Mutational analysis of a nanobody against an Actinophytocola anti-anti-sigma factor

The target was an anti-anti-sigma factor from Actinophytocola, possibly a single domain of it.

Target sequence: MSRNTRRAVVRRESAHQHFSVLQIHERDDLEKIHPIGEIDLYTAPMLRDAIADTERRQVPNVLVDMSEVPFLALVGVQVLREANERSTDEHRRLALVAPTHPVRRVLTLTEVTDELEIYVTLPNAMSALTRV

Starting nanobody, numbered sequentially along the chain: QVKLEESGGGSVQTGGSLRLTCAASGRTDSVYLMGWFRQAPGKEREFVSGIMLRRGNTGYADSVKGRFTISRDNAKNTVDLQMNSLKPEDTAIYYCAAFNPPAWSTDEDDYDYWGQGTQVTVSS

A model of the two together, with the target as the first chain:
Amino acid sequence: MSRNTRRAVVRRESAHQHFSVLQIHERDDLEKIHPIGEIDLYTAPMLRDAIADTERRQVPNVLVDMSEVPFLALVGVQVLREANERSTDEHRRLALVAPTHPVRRVLTLTEVTDELEIYVTLPNAMSALTRV
Amino acid sequence: QVKLEESGGGSVQTGGSLRLTCAASGRTDSVYLMGWFRQAPGKEREFVSGIMLRRGNTGYADSVKGRFTISRDNAKNTVDLQMNSLKPEDTAIYYCAAFNPPAWSTDEDDYDYWGQGTQVTVSS
Repeated sequence: MSRNTRRAVVRRESAHQHFSVLQIHERDDLEKIHPIGEIDLYTAPMLRDAIADTERRQVPNVLVDMSEVPFLALVGVQVLREANERSTDEHRRLALVAPTHPVRRVLTLTEVTDELEIYVTLPNAMSALTRV
Repeated sequence: QVKLEESGGGSVQTGGSLRLTCAASGRTDSVYLMGWFRQAPGKEREFVSGIMLRRGNTGYADSVKGRFTISRDNAKNTVDLQMNSLKPEDTAIYYCAAFNPPAWSTDEDDYDYWGQGTQVTVSS
């Protein structure tokens, strides 16, 4: 399977944490944001900035792939909640791929699951974002 | 920890209707997705329909869209599958399944709890 044109965005790494956020152009109407590493007080702004970039470009479907996020702090949950609210207000879609138990556990405990579109796998999310 | 019991299966003629019910008991407050799978003779088990219990959003396999409707009754802890305009190819064992995490999946391997299955037979 060949991929369409892709753009990777690499954020500055912290001195004692390796954290990056990739932005991948999956389709004309869909961009995947792929954070790699722990999301905490210090790294959450990088995720917020990547999401904000998609908002400035008015990308209609944004997928945050959490598959390489071993830890998600409450500040990261708030970034996602606020981003989802903005997307809804502007008739754009935001969805998460959360295949790992730690991320799903935090999302359950914070009760944001009633507000967010969460999928276990990338294929499920990709399919749902085209079927609306 | 969660127990699922199906009811409502049976035999009908082509064009007929059936309503399947799945009753959940035990720690039902920890289940976020319930759905139906089916397995026809000689085929692999396939996703039919699902409903996110809190959000209420639903999903359907393409082969059943427009004919089947999934619904929930939170007071009774049940999920129903109304099956209309039944065809012989709908003949299968129908399984209720539940997924604990608050995420959508159509992959049978993700579902944690399963019923015993109920036979649906649609004759020509």

All structures and effects described here were computed, and none was measured.

The starting design served as the reference, the best design so far, to which each mutation was applied. The first variant changed P to T at position 102 in the binder's CDR3, where proline lay against target residues T108 and T113. The prediction was a loss in affinity. No reliable bound arrangement emerged, possibly because threonine gave up proline's backbone constraint and brought a hydroxyl to a site better suited to hydrocarbon.

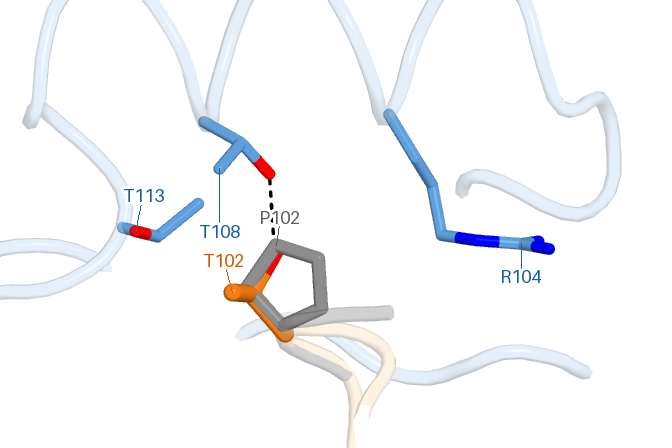
P to T at position 102 with target R104, T108 and T113; in all close-ups the old side chain is gray, the new one orange and the target's residues blue. The close-ups each come from a single predicted structure, whose polar contacts are dashed; the description keeps to bonds found in a majority of the models.

P to N at position 102 replaced the same proline, next to target T108 and T113, with an amide. The complex was expected to form less readily. Its geometry was uncertain, but the result agreed with a dislike of polar groups at this position.

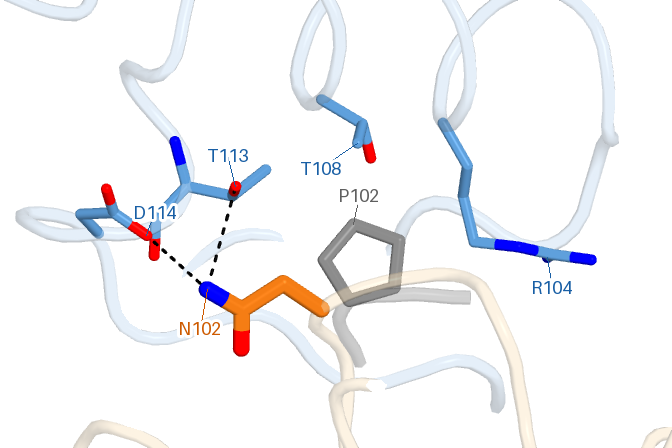
P to N at position 102 with target R104, T108, T113 and D114.

W to M at position 104 altered a CDR3 residue that formed main-chain hydrogen bonds with target I118 and V120 and rested against Y119. The mutation was predicted to reduce affinity, and the binder could not be placed with confidence. Methionine can make the same backbone bonds, so the likelier cause was the loss of a flat aromatic surface against the target's tyrosine.

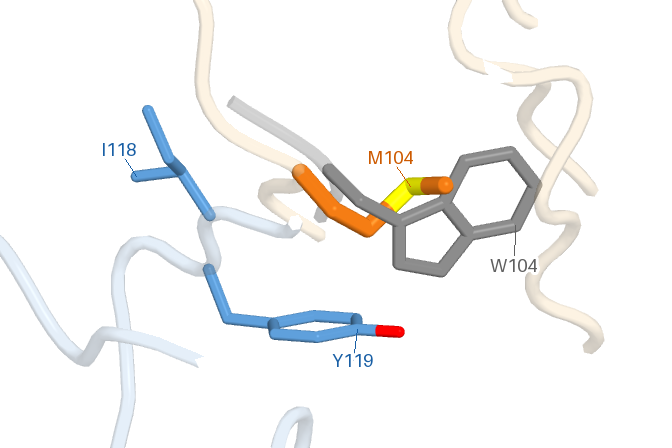
W to M at position 104 with target I118 and Y119.

Y to F at position 32 removed the hydroxyl from a CDR1 residue that contacted target T108. This left the nanobody about an equally good binder in the model. Phenylalanine touched T113 as well as T108, suggesting that the hydroxyl was dispensable. Tyrosine was retained.

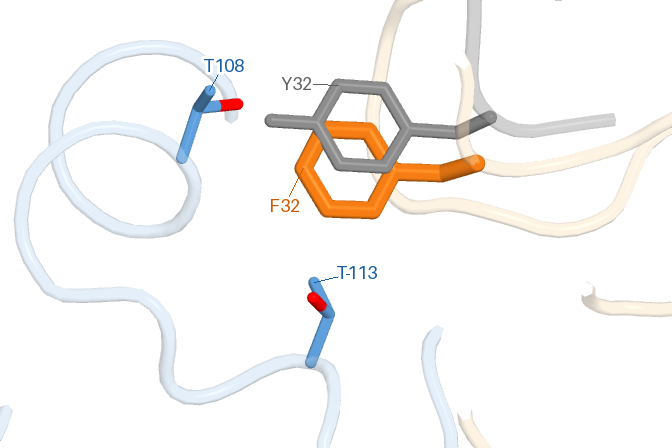
Y to F at position 32 with target T108 and T113.

D to P at position 110 affected a CDR3 residue that only grazed target V120. Predicted recognition of the target was poorer than in the reference, with no well-defined complex. So marginal a contact hardly explained this; proline may instead have distorted the loop.

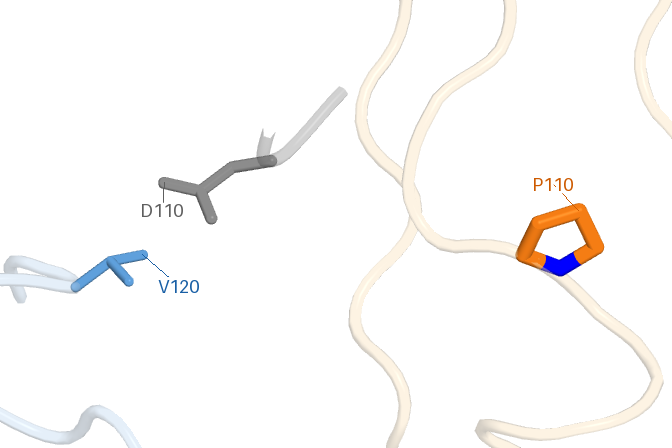
D to P at position 110, overlaid on the reference pose, with target V120.

R to L at position 54 replaced a CDR2 arginine that lay against target D114. The variant showed a computed loss in affinity, and its placement was unreliable. Leucine probably made a poor neighbour for the carboxylate, which arginine could complement with a positive charge.

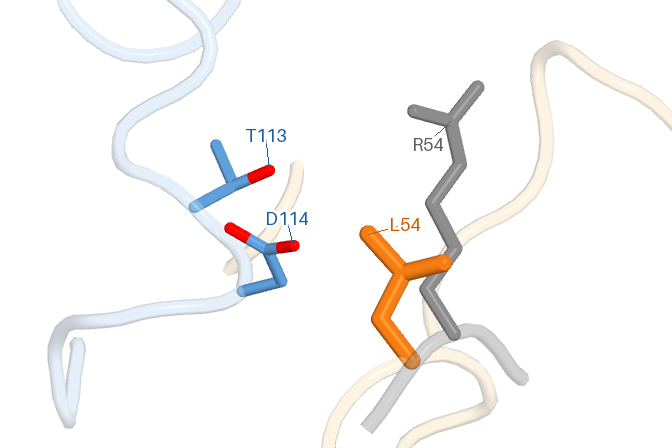
R to L at position 54 with target T113 and D114.

S to G at position 105 removed a small CDR3 side chain that touched target V120. The complex was predicted to form less readily, and no dependable binding mode was found. Glycine may have both sacrificed that contact and loosened the backbone beside the hydrogen bonds made by binder residue 104.

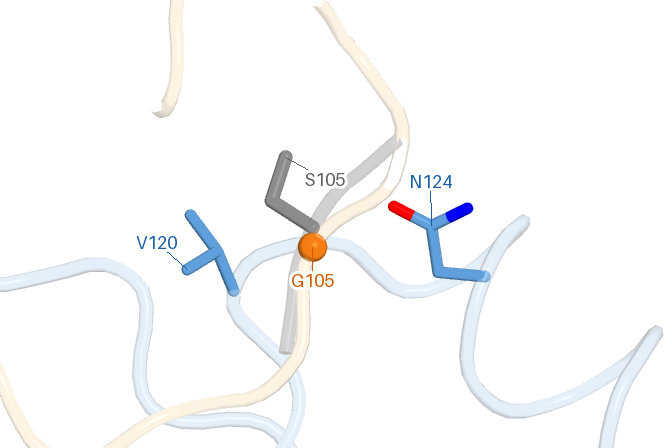
S to G at position 105 with target V120 and N124.

P to V at position 102 put a branched hydrocarbon in place of the proline contacting target T108 and T113. Affinity was predicted to be roughly preserved. Valine kept those contacts and also reached target L107 and I118. Since it resembles threonine in shape but lacks the hydroxyl, the comparison suggested a preference for nonpolar side chains. The wider contact brought no clear gain, however, and proline stayed in the reference.

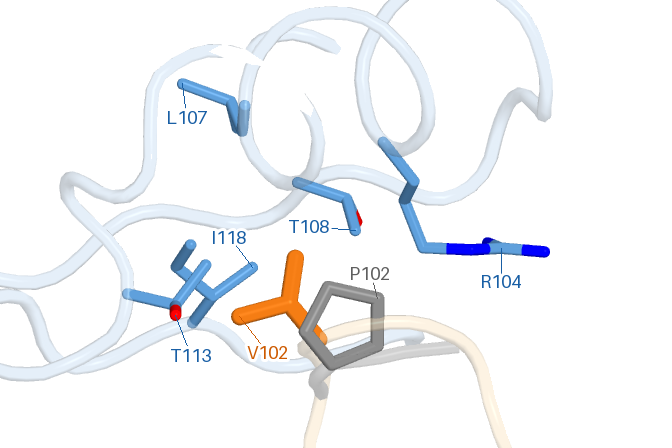
P to V at position 102 with target R104, L107, T108, T113 and I118.

P to L at position 102 introduced a longer hydrocarbon at the same site beside target T108 and T113. This left the nanobody a much weaker predicted binder, without a convincing bound structure. Nonpolar character was evidently insufficient: the space that accepted proline and valine was probably too tight for leucine.

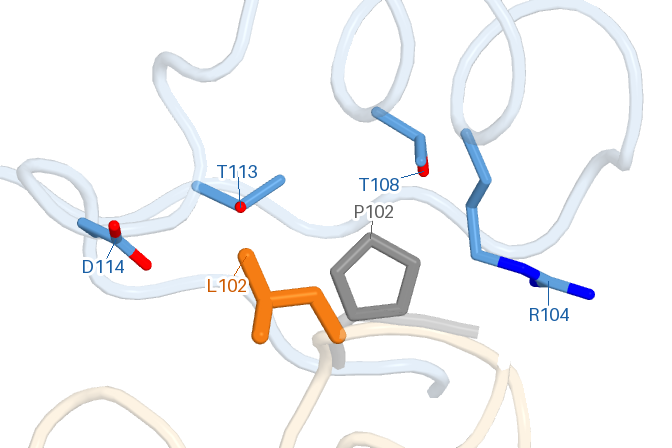
P to L at position 102, overlaid on the reference pose, with target R104, T108, T113 and D114.

L to A at position 33 shortened a CDR1 residue that had no persistent contact with the target. Modelled recognition was far poorer than in the reference, and the complex was poorly defined. Direct contacts offered no explanation, although leucine may have supported the binding loops from within the nanobody.

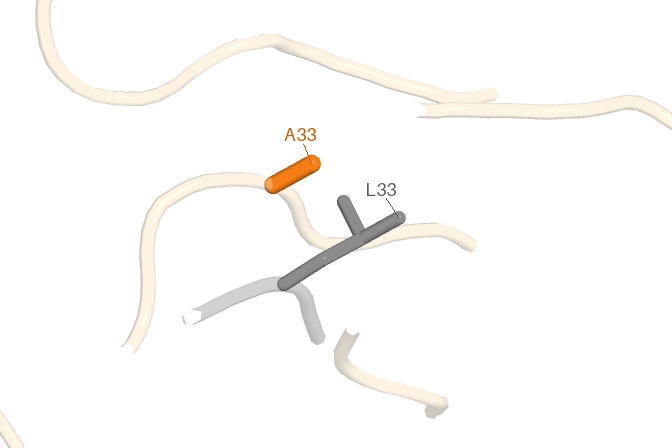
L to A at position 33, with no target residue near enough to be drawn.

W to F at position 104 substituted a smaller ring for the tryptophan that lay on target Y119 and bonded through its backbone to I118 and V120. The prediction was a gain in affinity, and this variant became the reference. Phenylalanine kept all of these interactions, so the contacts alone did not account for the gain. Taken with the methionine variant, the result suggested that the site favored an aromatic ring and accommodated a compact one more easily.

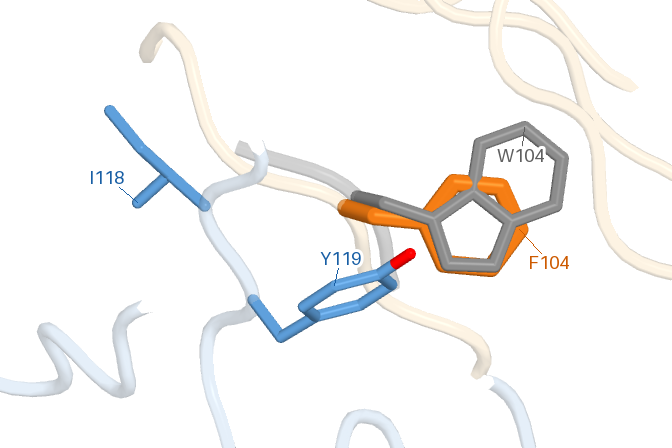
W to F at position 104 with target I118 and Y119.

R to E at position 55 reversed a charge in CDR2. In the new reference, this arginine lay against target D114, L116 and E117 and hydrogen-bonded to the backbone of E115. The complex was expected to form far less readily, and no trustworthy arrangement was obtained. Glutamate was probably repelled by this acidic stretch, and it could not replace arginine as a hydrogen-bond donor.

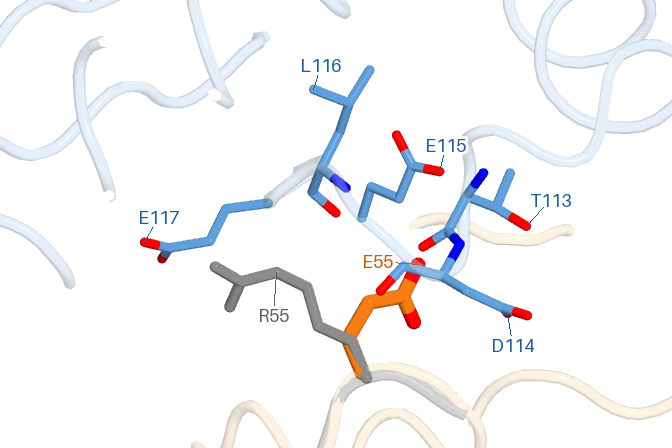
R to E at position 55, overlaid on the reference pose, with target residues T113 through E117.

S to G at position 105 was tested again, now alongside F104, with the serine still contacting target V120. The mutation was predicted to reduce affinity. Glycine only brushed target V120 and N124, and binder R55 lost its contact with target E117. The agreement between the two backgrounds suggested that serine helped to seat the loop, perhaps with consequences for CDR2 as well.

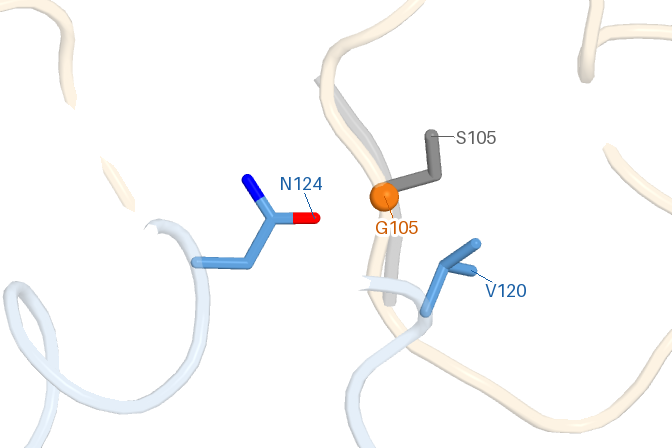
S to G at position 105 with target V120 and N124.

A to E at position 103 placed a long, charged side chain where a CDR3 methyl group had met target I118 and Y119. This left the nanobody a far weaker binder in the calculation, with no settled position on the target. Crowding and the cost of burying a carboxylate against hydrophobic residues were both plausible causes.

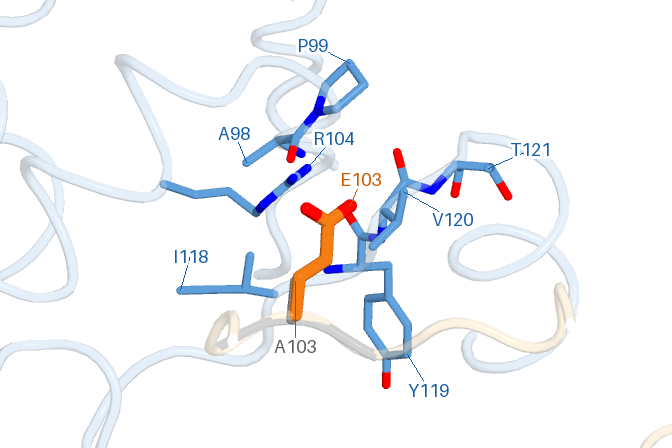
A to E at position 103, overlaid on the reference pose, with target residues including R104, I118, Y119 and V120.

N to R at position 57 lengthened a CDR2 residue that made only glancing contact with target Y119. Predicted recognition was poorer than in the reference. The new arginine formed a salt bridge with target E117 but also approached the like-charged target R93. Binder R55 lost its contact with E117 and moved its hydrogen bond from the backbone of E115 to that of D114, while binder T106 gained a backbone hydrogen bond to target N124. Repulsion and the displacement of R55 apparently outweighed the new bonds.

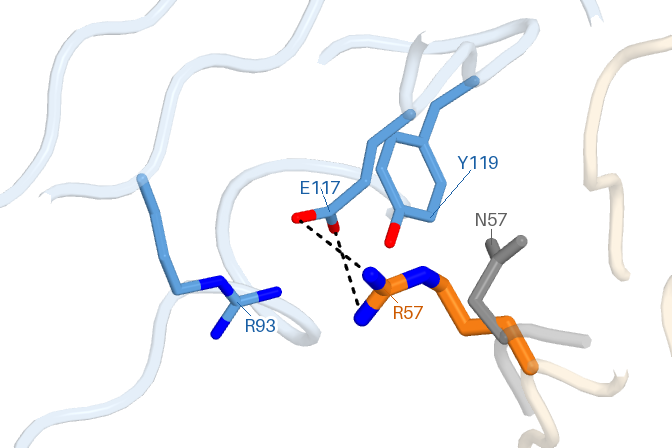
N to R at position 57 with target R93, E117 and Y119.

S to E at position 105 replaced the serine against target V120 with a larger, acidic residue. The prediction was a large loss in affinity, and the bound geometry remained unresolved. Together with the glycine variants, this suggested that the position needed a side chain but tolerated added bulk or negative charge poorly.

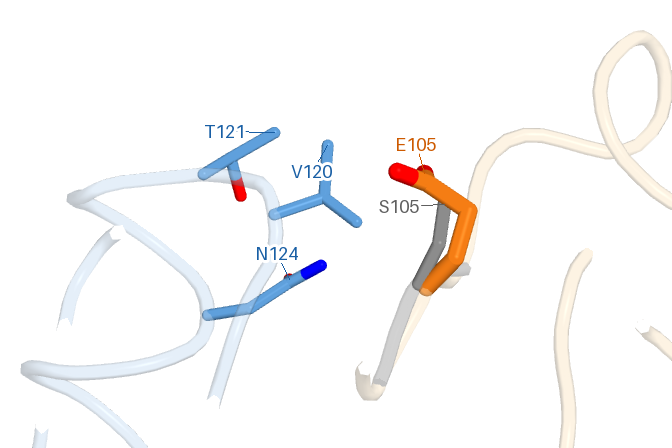
S to E at position 105 with target V120, T121 and N124.

P to E at position 101 introduced a carboxylate where a CDR3 proline had rested against target R104. The complex was predicted to form much more readily, and the variant, which also carried F104, became the reference. Glutamate maintained the contact with R104, added a salt bridge to it and hydrogen-bonded to target H101. Unlike the glutamates at binder positions 55, 103 and 105, it had a demonstrable charge partner in the model, which probably explained the gain.

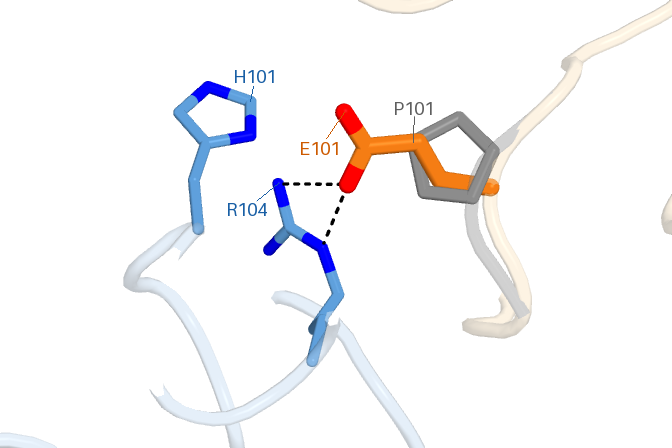
P to E at position 101 with target H101 and R104.

P to V at position 102 was revisited in the reference containing E101 and F104, where the proline contacted target T113. The mutation was predicted to enhance affinity and was retained. Valine lay against target L107, T108 and I118 in place of T113, and formed a backbone hydrogen bond to T108. Binder Y32 regained contact with T108, while binder A103 lost a contact with target V120. Valine has a backbone NH that proline lacks, and the altered loop may have positioned it better. A mutation that had been neutral in the starting design thus appeared to depend on its neighbours, although the influences of E101 and F104 were not separated.

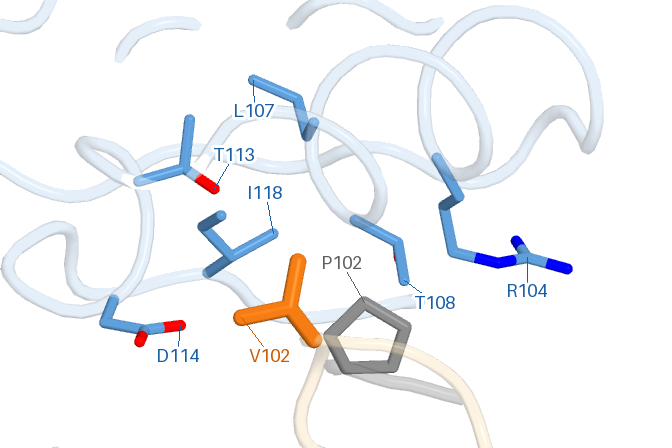
P to V at position 102 with target R104, L107, T108, T113, D114 and I118.

The best design overall combined P to E at position 101, P to V at position 102 and W to F at position 104. It was predicted to bind far better than the starting nanobody, with a confidently modelled interface.

Final sequence: QVKLEESGGGSVQTGGSLRLTCAASGRTDSVYLMGWFRQAPGKEREFVSGIMLRRGNTGYADSVKGRFTISRDNAKNTVDLQMNSLKPEDTAIYYCAAFNEVAFSTDEDDYDYWGQGTQVTVSS

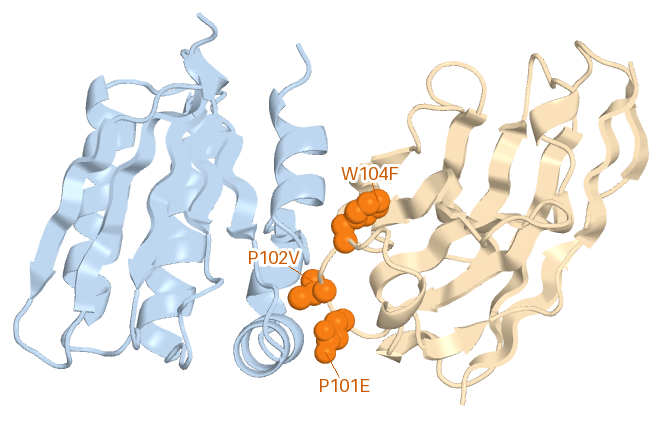
The whole final complex, with the target pale blue, the binder pale orange and the side chains that differ from the start as orange spheres.

The predictions favored a binder whose CDR3 ran along the target's strand, with the backbone of binder residue 104 hydrogen-bonded to target I118 and V120 and an aromatic ring, preferably phenylalanine, against Y119. They favored glutamate at binder position 101 opposite target R104, and a compact nonpolar residue at 102 against L107, T108 and I118, with valine best once E101 and F104 were present. Small side chains suited binder positions 103 and 105, alanine against target I118 and serine against V120. Binder T106, which was never varied, hydrogen-bonded to target N124. Outside CDR3, the models favored arginines at binder positions 54 and 55, which formed salt bridges with target D114 and E117, respectively, in the final complex, and accepted either tyrosine or phenylalanine at 32 against T108.

The predictions disfavored polar or longer side chains at binder position 102, methionine at 104, glycine at 105, glutamate at 55, 103 or 105, leucine at 54, and an extra arginine at 57 near target R93. They also argued for keeping binder L33 and D110, which made little or no contact with the target but may have maintained the shape of the binding loops.